The target was a bacterial DUF1203 domain-containing protein with the sequence: MTYQISGLKADAFTHLYGQNERYLKQHGVMRLKVENAPGYPDRISLRDIPAGETALLINHLYQPARTPYYGSHAIYLWEHCTQQGIYINALPPVMTHRLLSLRGFDVQDLLIQADVCEGKAADEMITHFFSHPTVRYIQVHNARQGCYSCRVDRCE

The starting design was a 76-residue minibinder with the sequence: SRRERLRELVDLLAETLIRNGAKDPSLREFLTENFRGLADVPPEDLVEMVRINMDGLRKRGVDVSELERLVAEVQQ

Co-folded model of the target and the binder:
């Protein structure tokens, strides 16, 4: 069984890169300097933003389906990142050191399976979720803060 | 050029992943398109992602010798 973990595509956010504070404020975006790593997980590359780099904090609609699970959350982006993280049967760096909430959805975008695991156990948990054929995709959240992390898809 | 070497590395990684994990033709197209965009990133960031995917292949018993050689060439 093969799965893919992918970050957000950078092209949806490049209009925010390098903009002044007035422009960012008009778009509800905050810019922050990353003082310590890890601590600012980038949703494009799925890597922790290095200390000394700049992060953008935005509200992202991670579940746009018209169900009771419609949802958005604050997420960090590594400013100027253009590299979408793509991992096939492998875990991105942002996942391995965090407590995770996995949420399995069916083809109707309804939540049908959920669990919590340490990031280092996520490979086994993803495989377990996908052993149930009705689980179409998984949304991963960081369990402590509740924020969206990434999406896991079947590669079949 | 270095950009050409990075593209070779990404192409080989995608091909290797498809040969050793992907059996659906639609999955092959998806992987190829997703990895094509990565050839334009800074070498350091690309190499980290390549190494993580190589570790996944290695755990499944896949020979990654050519990928290792290309990574070394990109980093020189």

The site centred on a target strand carrying Ile86, Tyr87 and Ile88. Binder helix 3 lay against it, with Met49 and Ile52 supplying nonpolar contact and Asn53 hydrogen bonding to the strand's backbone, while binder Leu17, Leu31, Asn34 and Phe35 gathered around the two isoleucines. Binder Asp45 and Glu48 formed salt bridges with target Arg47, and the loop after binder helix 1 reached both ends of the target chain, at Thr2 and Glu156.

All structures, and all effects on binding, were computed rather than measured. Each candidate carried one change to the parent, the best binder up to that point.

Against the parent, Gly21Leu was predicted to lose on binding by a wide margin. The backbone of this loop glycine had hydrogen bonded to target Thr2, and with leucine the binder could not be placed reliably. Glycine permits backbone angles that strain other residues, so the loop may have needed it to turn.

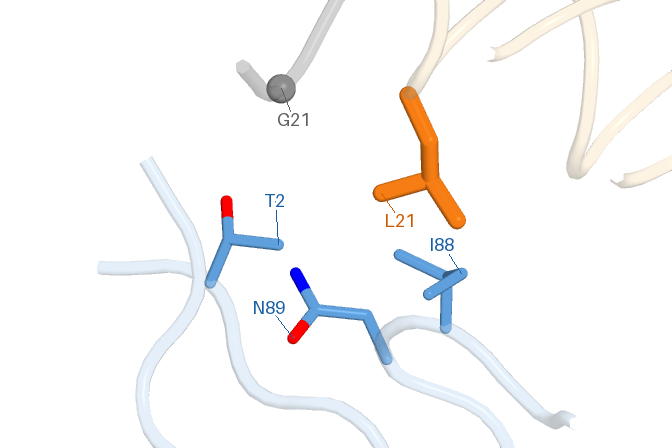
Gly21Leu near target Thr2, Ile88 and Asn89, with the old side chain in gray, the new one in orange and target residues in blue. Throughout, dashed lines are the polar contacts of just the one model drawn; the description keeps to bonds found in a majority of the models.

Computationally, the binder carrying Asn53Phe bound far less favorably than the parent. Asn53 had hydrogen bonded to the backbone of target Ile86 and Ile88, a role suited to an amide, which both donates and accepts. A phenyl ring offers no equivalent groups, which probably explained why no dependable complex emerged.

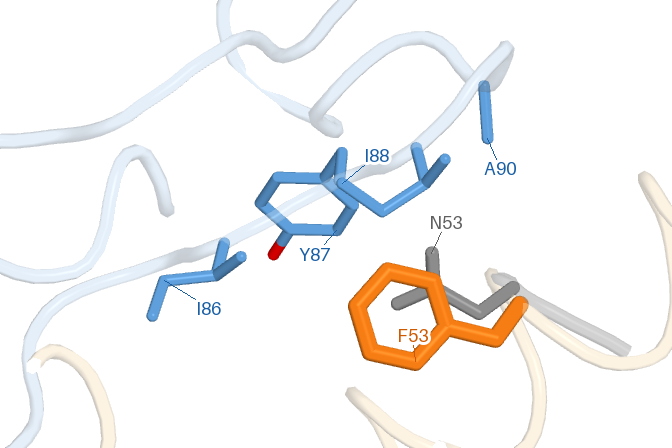
Asn53Phe laid onto the parent's pose, beside target Ile86, Tyr87, Ile88 and Ala90.

In this model, Ile52Leu appeared to leave the binder much worse at binding the target. Ile52 had rested against target Tyr87 and Pro93, whereas the candidate's position was uncertain. The two side chains share a size and differ in branching, suggesting that this patch was sensitive to shape.

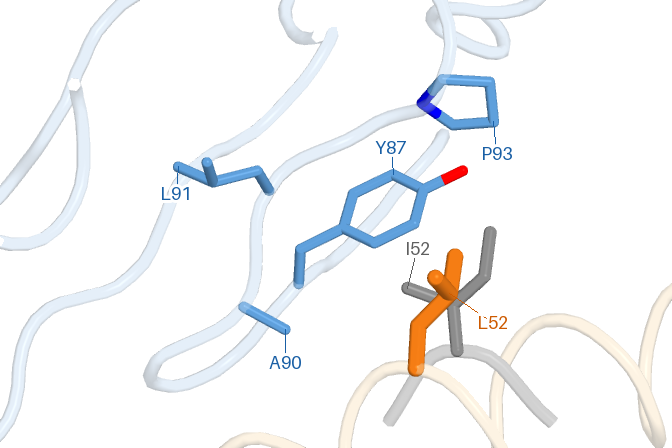
Ile52Leu with target Tyr87, Ala90, Leu91 and Pro93.

Checked in silico, Asp24Ala looked like a major downgrade. The loop aspartate had lain against target Glu156, and the alanine candidate had no well-defined binding mode. Contact between two acidic residues hardly accounted for such a loss, although a short polar side chain may have helped organize the loop.

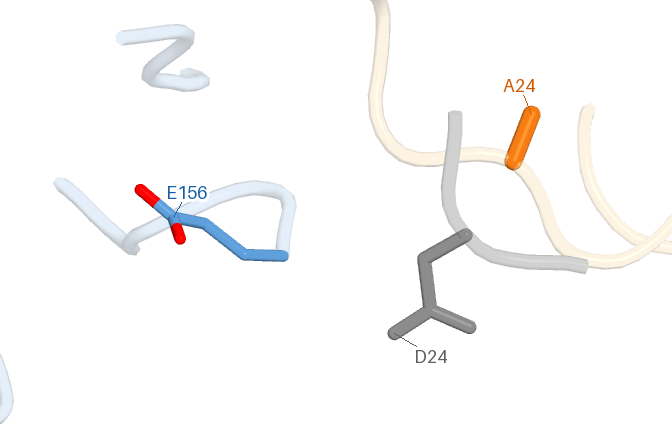
Asp24Ala superimposed on the parent's pose, next to target Glu156.

The Met49Phe change was predicted to hurt binding severely. Methionine had stretched along target Gly85, Ile86 and Tyr87, and no trustworthy arrangement was obtained with phenylalanine. A flexible chain could plausibly follow the strand more closely than a rigid ring.

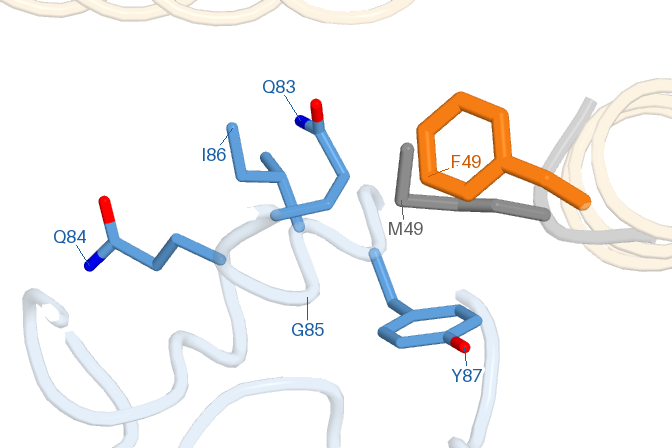
Met49Phe alongside target residues Gln83 through Tyr87.

Relative to the parent, Asn53Asp lost heavily on expected binding. Aspartate kept the shape of the residue that had paired with the backbone of target Ile86 and Ile88, yet the complex became uncertain. The likely reason was that a carboxylate cannot donate a hydrogen bond to a backbone carbonyl and is costly to bury.

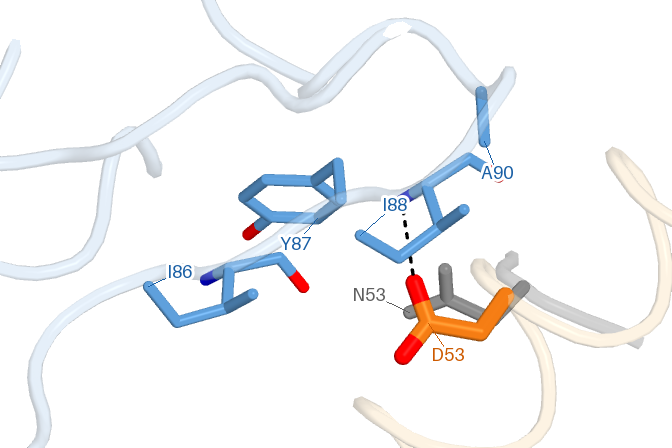
Asn53Asp facing target Ile86, Tyr87, Ile88 and Ala90.

In the calculations, the binder carrying Phe35Asn bound comparably to the parent and was not carried forward. The helix 2 phenylalanine had contacted target Ile86 and Ile88, while asparagine only grazed target Gln83, and binder Leu27 left target Cys155. The ring's contacts were apparently dispensable.

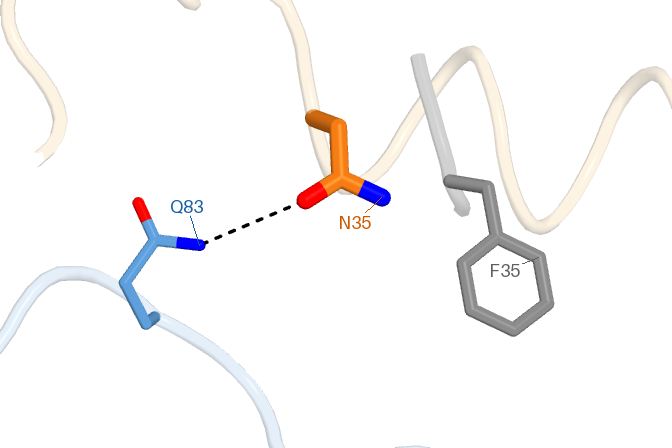
Phe35Asn near target Gln83, with the parent laid onto the candidate's pose.

As modelled, Leu46Gln left the binder worse at binding the target. Both residues at this helix 3 position made only glancing contact with target Gln83, but binder Phe35 lost its contact with target Ile86. The effect may have been indirect, with a polar side chain loosening the binder's own packing.

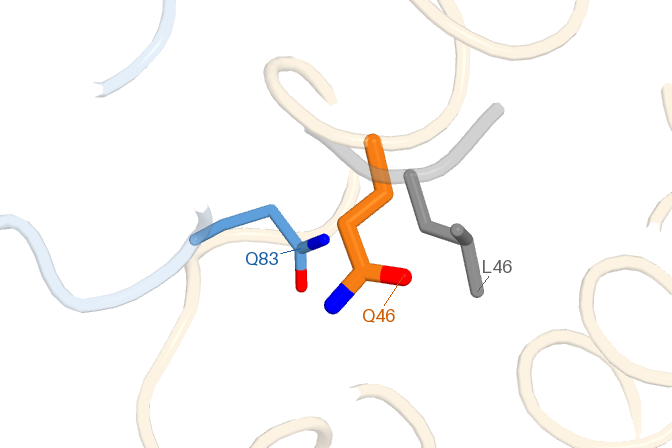
Leu46Gln beside target Gln83.

Tested in silico, Phe30Leu looked like an upgrade, and this candidate became the parent. The helix 2 phenylalanine had leaned on target Gln4, whereas leucine lightly brushed target Gln4, Gln84 and Ile86. Binder Phe35 also parted from target Ile86. These contacts did not explain the gain, though a smaller side chain may have let the helix settle more comfortably.

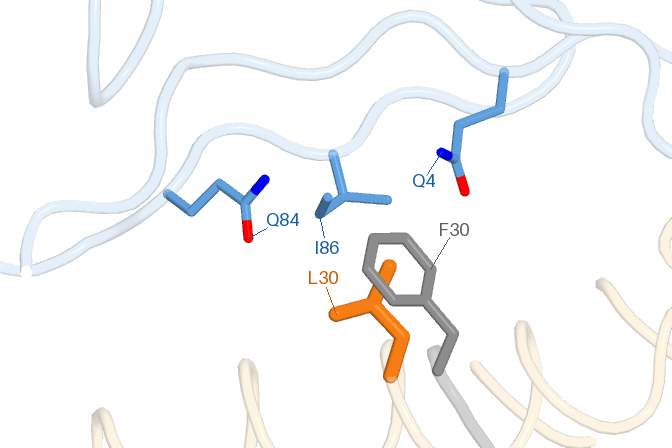
Phe30Leu among target Gln4, Gln84 and Ile86, with the earlier binder laid onto the new pose.

The Leu17Phe change sharply reduced predicted binding. Like leucine, the ring reached target Ile88 from helix 1, but the hydrogen bond between binder Gly21 and target Thr2 disappeared. The extra bulk may have displaced the adjoining loop.

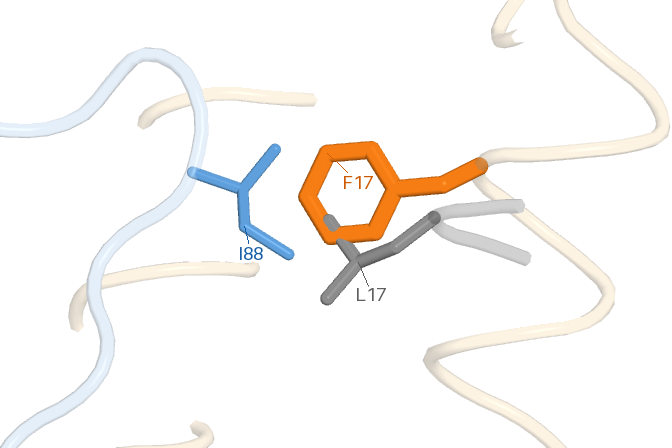
Leu17Phe against target Ile88.

Against the parent, Leu17Ile was expected to lose badly on binding. Contact with target Ile88 again survived while binder Gly21 lost its bond to target Thr2. Because isoleucine is no larger than leucine, shape seemed a better explanation for both results than bulk alone.

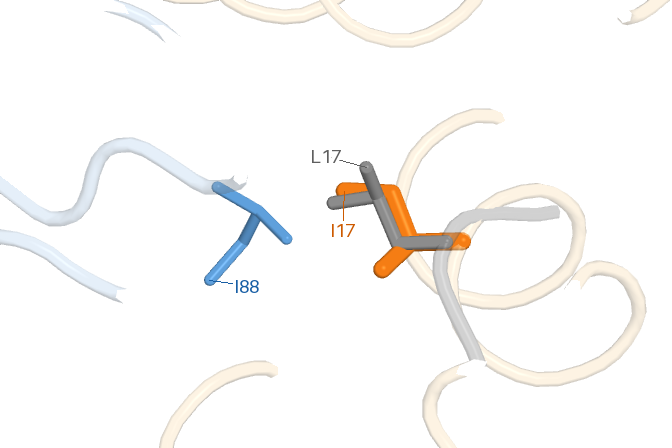
Leu17Ile next to target Ile88.

Computationally, the binder carrying Arg60Tyr bound much less favorably than the parent. Arginine, on helix 3, had lain against target Asn89. Tyrosine kept that contact, added a hydrogen bond to it and reached target Met1, while binder Lys59 gained a salt bridge with target Asp123. Binder Gly21, however, lost its bond to target Thr2, which may have outweighed the additions.

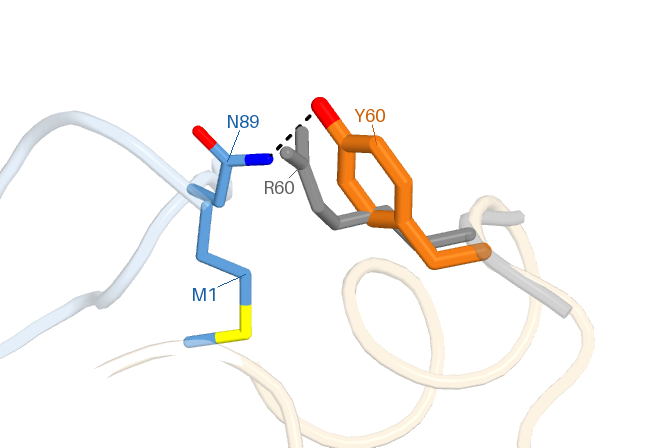
Arg60Tyr with target Met1 and Asn89.

In this model, Arg60Met appeared to make the design a poorer binder. Methionine retained contact with target Asn89, binder Lys59 engaged target Asp123 and the Asn89 backbone, and binder Leu27 met target Gln4. In exchange, binder Gly21 and Met49 lost their hold on target Thr2 and Gly85, respectively, and those were perhaps the more valuable contacts.

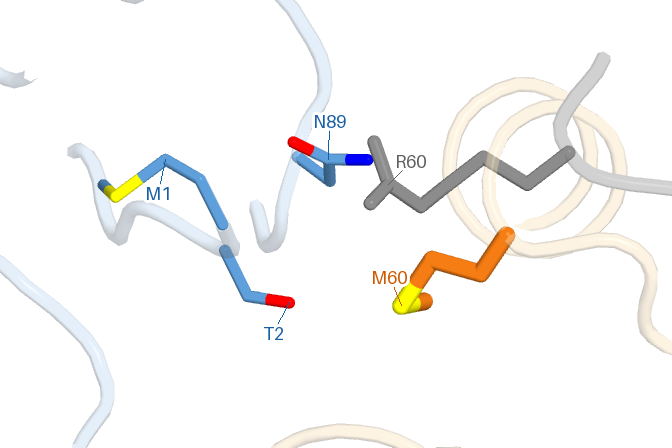
Arg60Met near target Met1, Thr2 and Asn89.

Checked in silico, Asp24Asn looked like an improvement and joined Phe30Leu in the parent. Aspartate had by then only skimmed target Cys155, whereas asparagine hydrogen bonded to target Gln4. Unlike alanine, the amide preserved a short polar side chain, and shedding the charge may also have suited the target's acidic C-terminus.

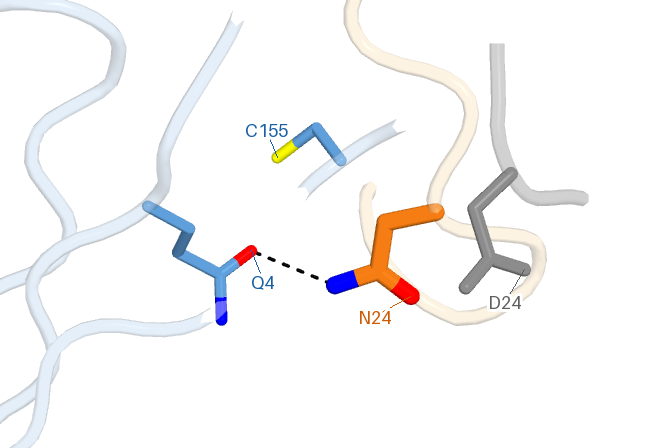
Asp24Asn with target Gln4 and Cys155.

The Asn53Tyr change greatly weakened computed binding. In place of the bonds to the backbone of target Ile86 and Ile88, there was no credible docked structure. Tyrosine's hydroxyl probably sat too far out to substitute for the amide, whose size and bonding pattern none of the three replacements reproduced together.

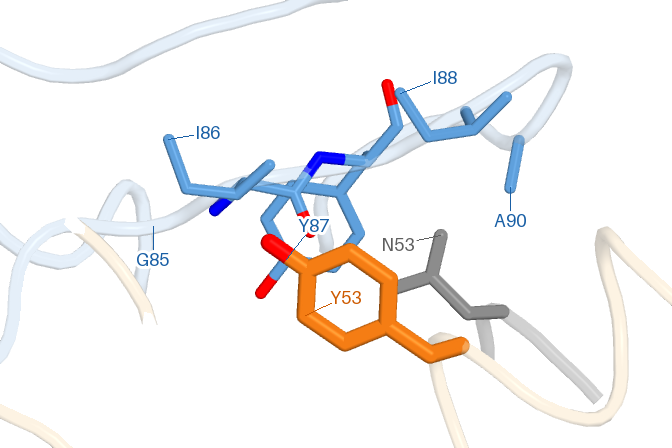
Asn53Tyr overlaid on the parent's pose, by target Gly85, Ile86, Tyr87, Ile88 and Ala90.

Compared with the parent, Leu17Val was predicted to lose substantially on binding. Valine still touched target Ile88, but the binder shifted, its Asn34 moving from target Gln84 to Ile86, and its Gly21 and Asn24 losing their bonds to target Thr2 and Gln4. Every replacement of Leu17 thus cost the Gly21 bond, suggesting that leucine's shape positioned the loop.

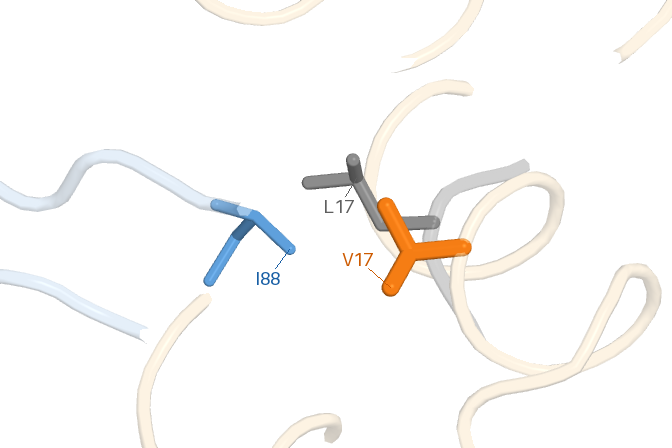
Leu17Val beside target Ile88.

In the calculations, the binder carrying Asn34Ser bound far more favorably than the parent and replaced it. The helix 2 asparagine had pressed against target Gln83 and Gln84 and hydrogen bonded to the Gln84 backbone. Serine kept only the hydrogen bond, and binder Lys23 gained contact with target Glu156. The shorter side chain may have made that bond with less crowding.

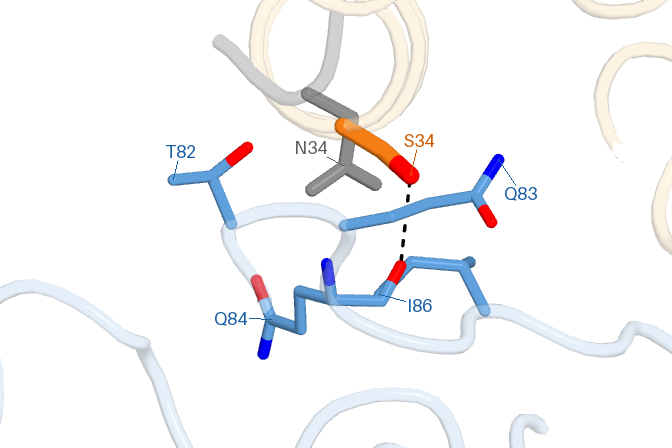
Asn34Ser among target Thr82, Gln83, Gln84 and Ile86.

As modelled, Leu27Phe left the binder far worse at binding the target. Leucine had contacted target Ile88 from helix 2; the ring covered Ile86 as well, and binder Leu46 met target Gln83. However, binder Leu31 lost target Ile86 and binder Lys23 lost target Glu156, so the ring seemed to intrude on surface that was already occupied.

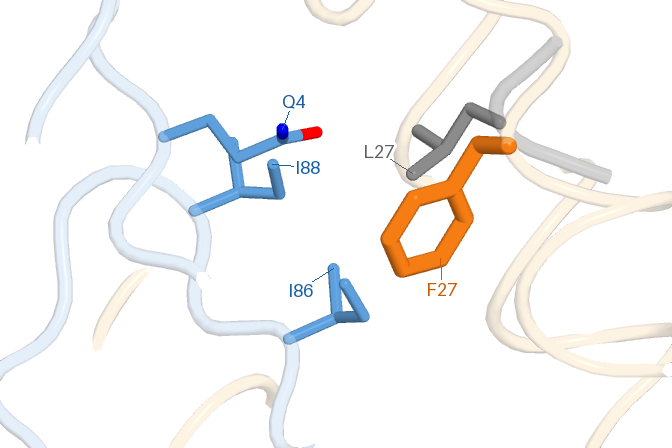
Leu27Phe with target Gln4, Ile86 and Ile88.

Assessed in silico, Phe35Lys looked like a large downgrade. Phenylalanine had only grazed target Gln83 in this parent, and lysine made no persistent target contact. Target Gln83 exchanged binder Leu38 for contact with binder Val41 and a hydrogen bond from Ser34. Since asparagine had been tolerated here, albeit in an earlier parent, lysine's charge or length was a likelier cause than loss of the ring.

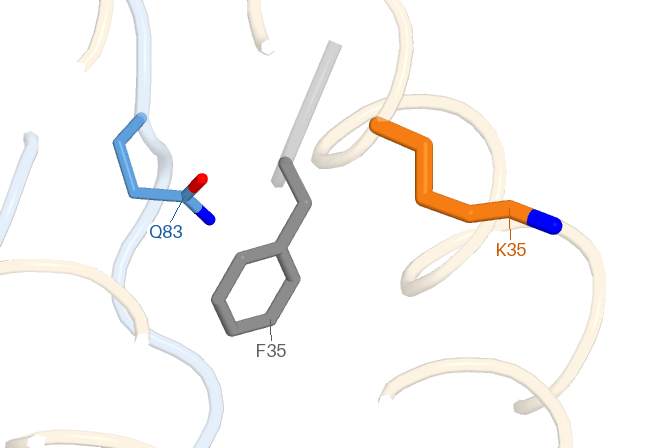
Phe35Lys near target Gln83.

The best design was Asp24Asn/Phe30Leu/Asn34Ser, predicted to bind far better than the start and with a confidently modelled interface. Its sequence was: SRRERLRELVDLLAETLIRNGAKNPSLRELLTESFRGLADVPPEDLVEMVRINMDGLRKRGVDVSELERLVAEVQQ

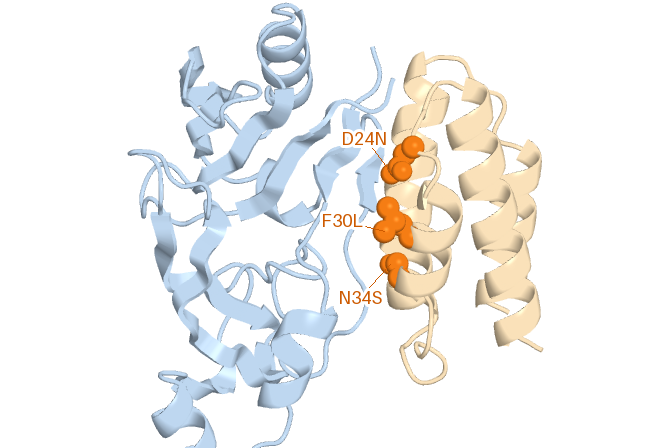
The final complex, with the target in pale blue, the binder in pale orange and the Asp24Asn/Phe30Leu/Asn34Ser side chains as orange spheres.

Overall, the predictions favored a binder that paired the amide of Asn53 with the backbone of target Ile86 and Ile88 and surrounded it with closely fitted aliphatic side chains. Binder Leu17 and Leu27 covered target Ile88, binder Leu31 met target Ile86, binder Met49 followed the strand, and binder Ile52 sat against target Tyr87 and Pro93. The acidic binder residues Asp45 and Glu48 complemented target Arg47, although neither was varied.

Around that core, the predictions favored binder Gly21, Asn24 and Ser34 for hydrogen bonds to target Thr2, Gln4 and Gln84, respectively, along with leucine at binder position 30 and arginine at 60. They disfavored aromatic rings at binder positions 17, 27, 49, 53 and 60, altered branching at 17 or 52, alanine at 24, lysine at 35, glutamine at 46 and aspartate at 53. They also disfavored every candidate that gained contacts while giving up the loop's bond to target Thr2.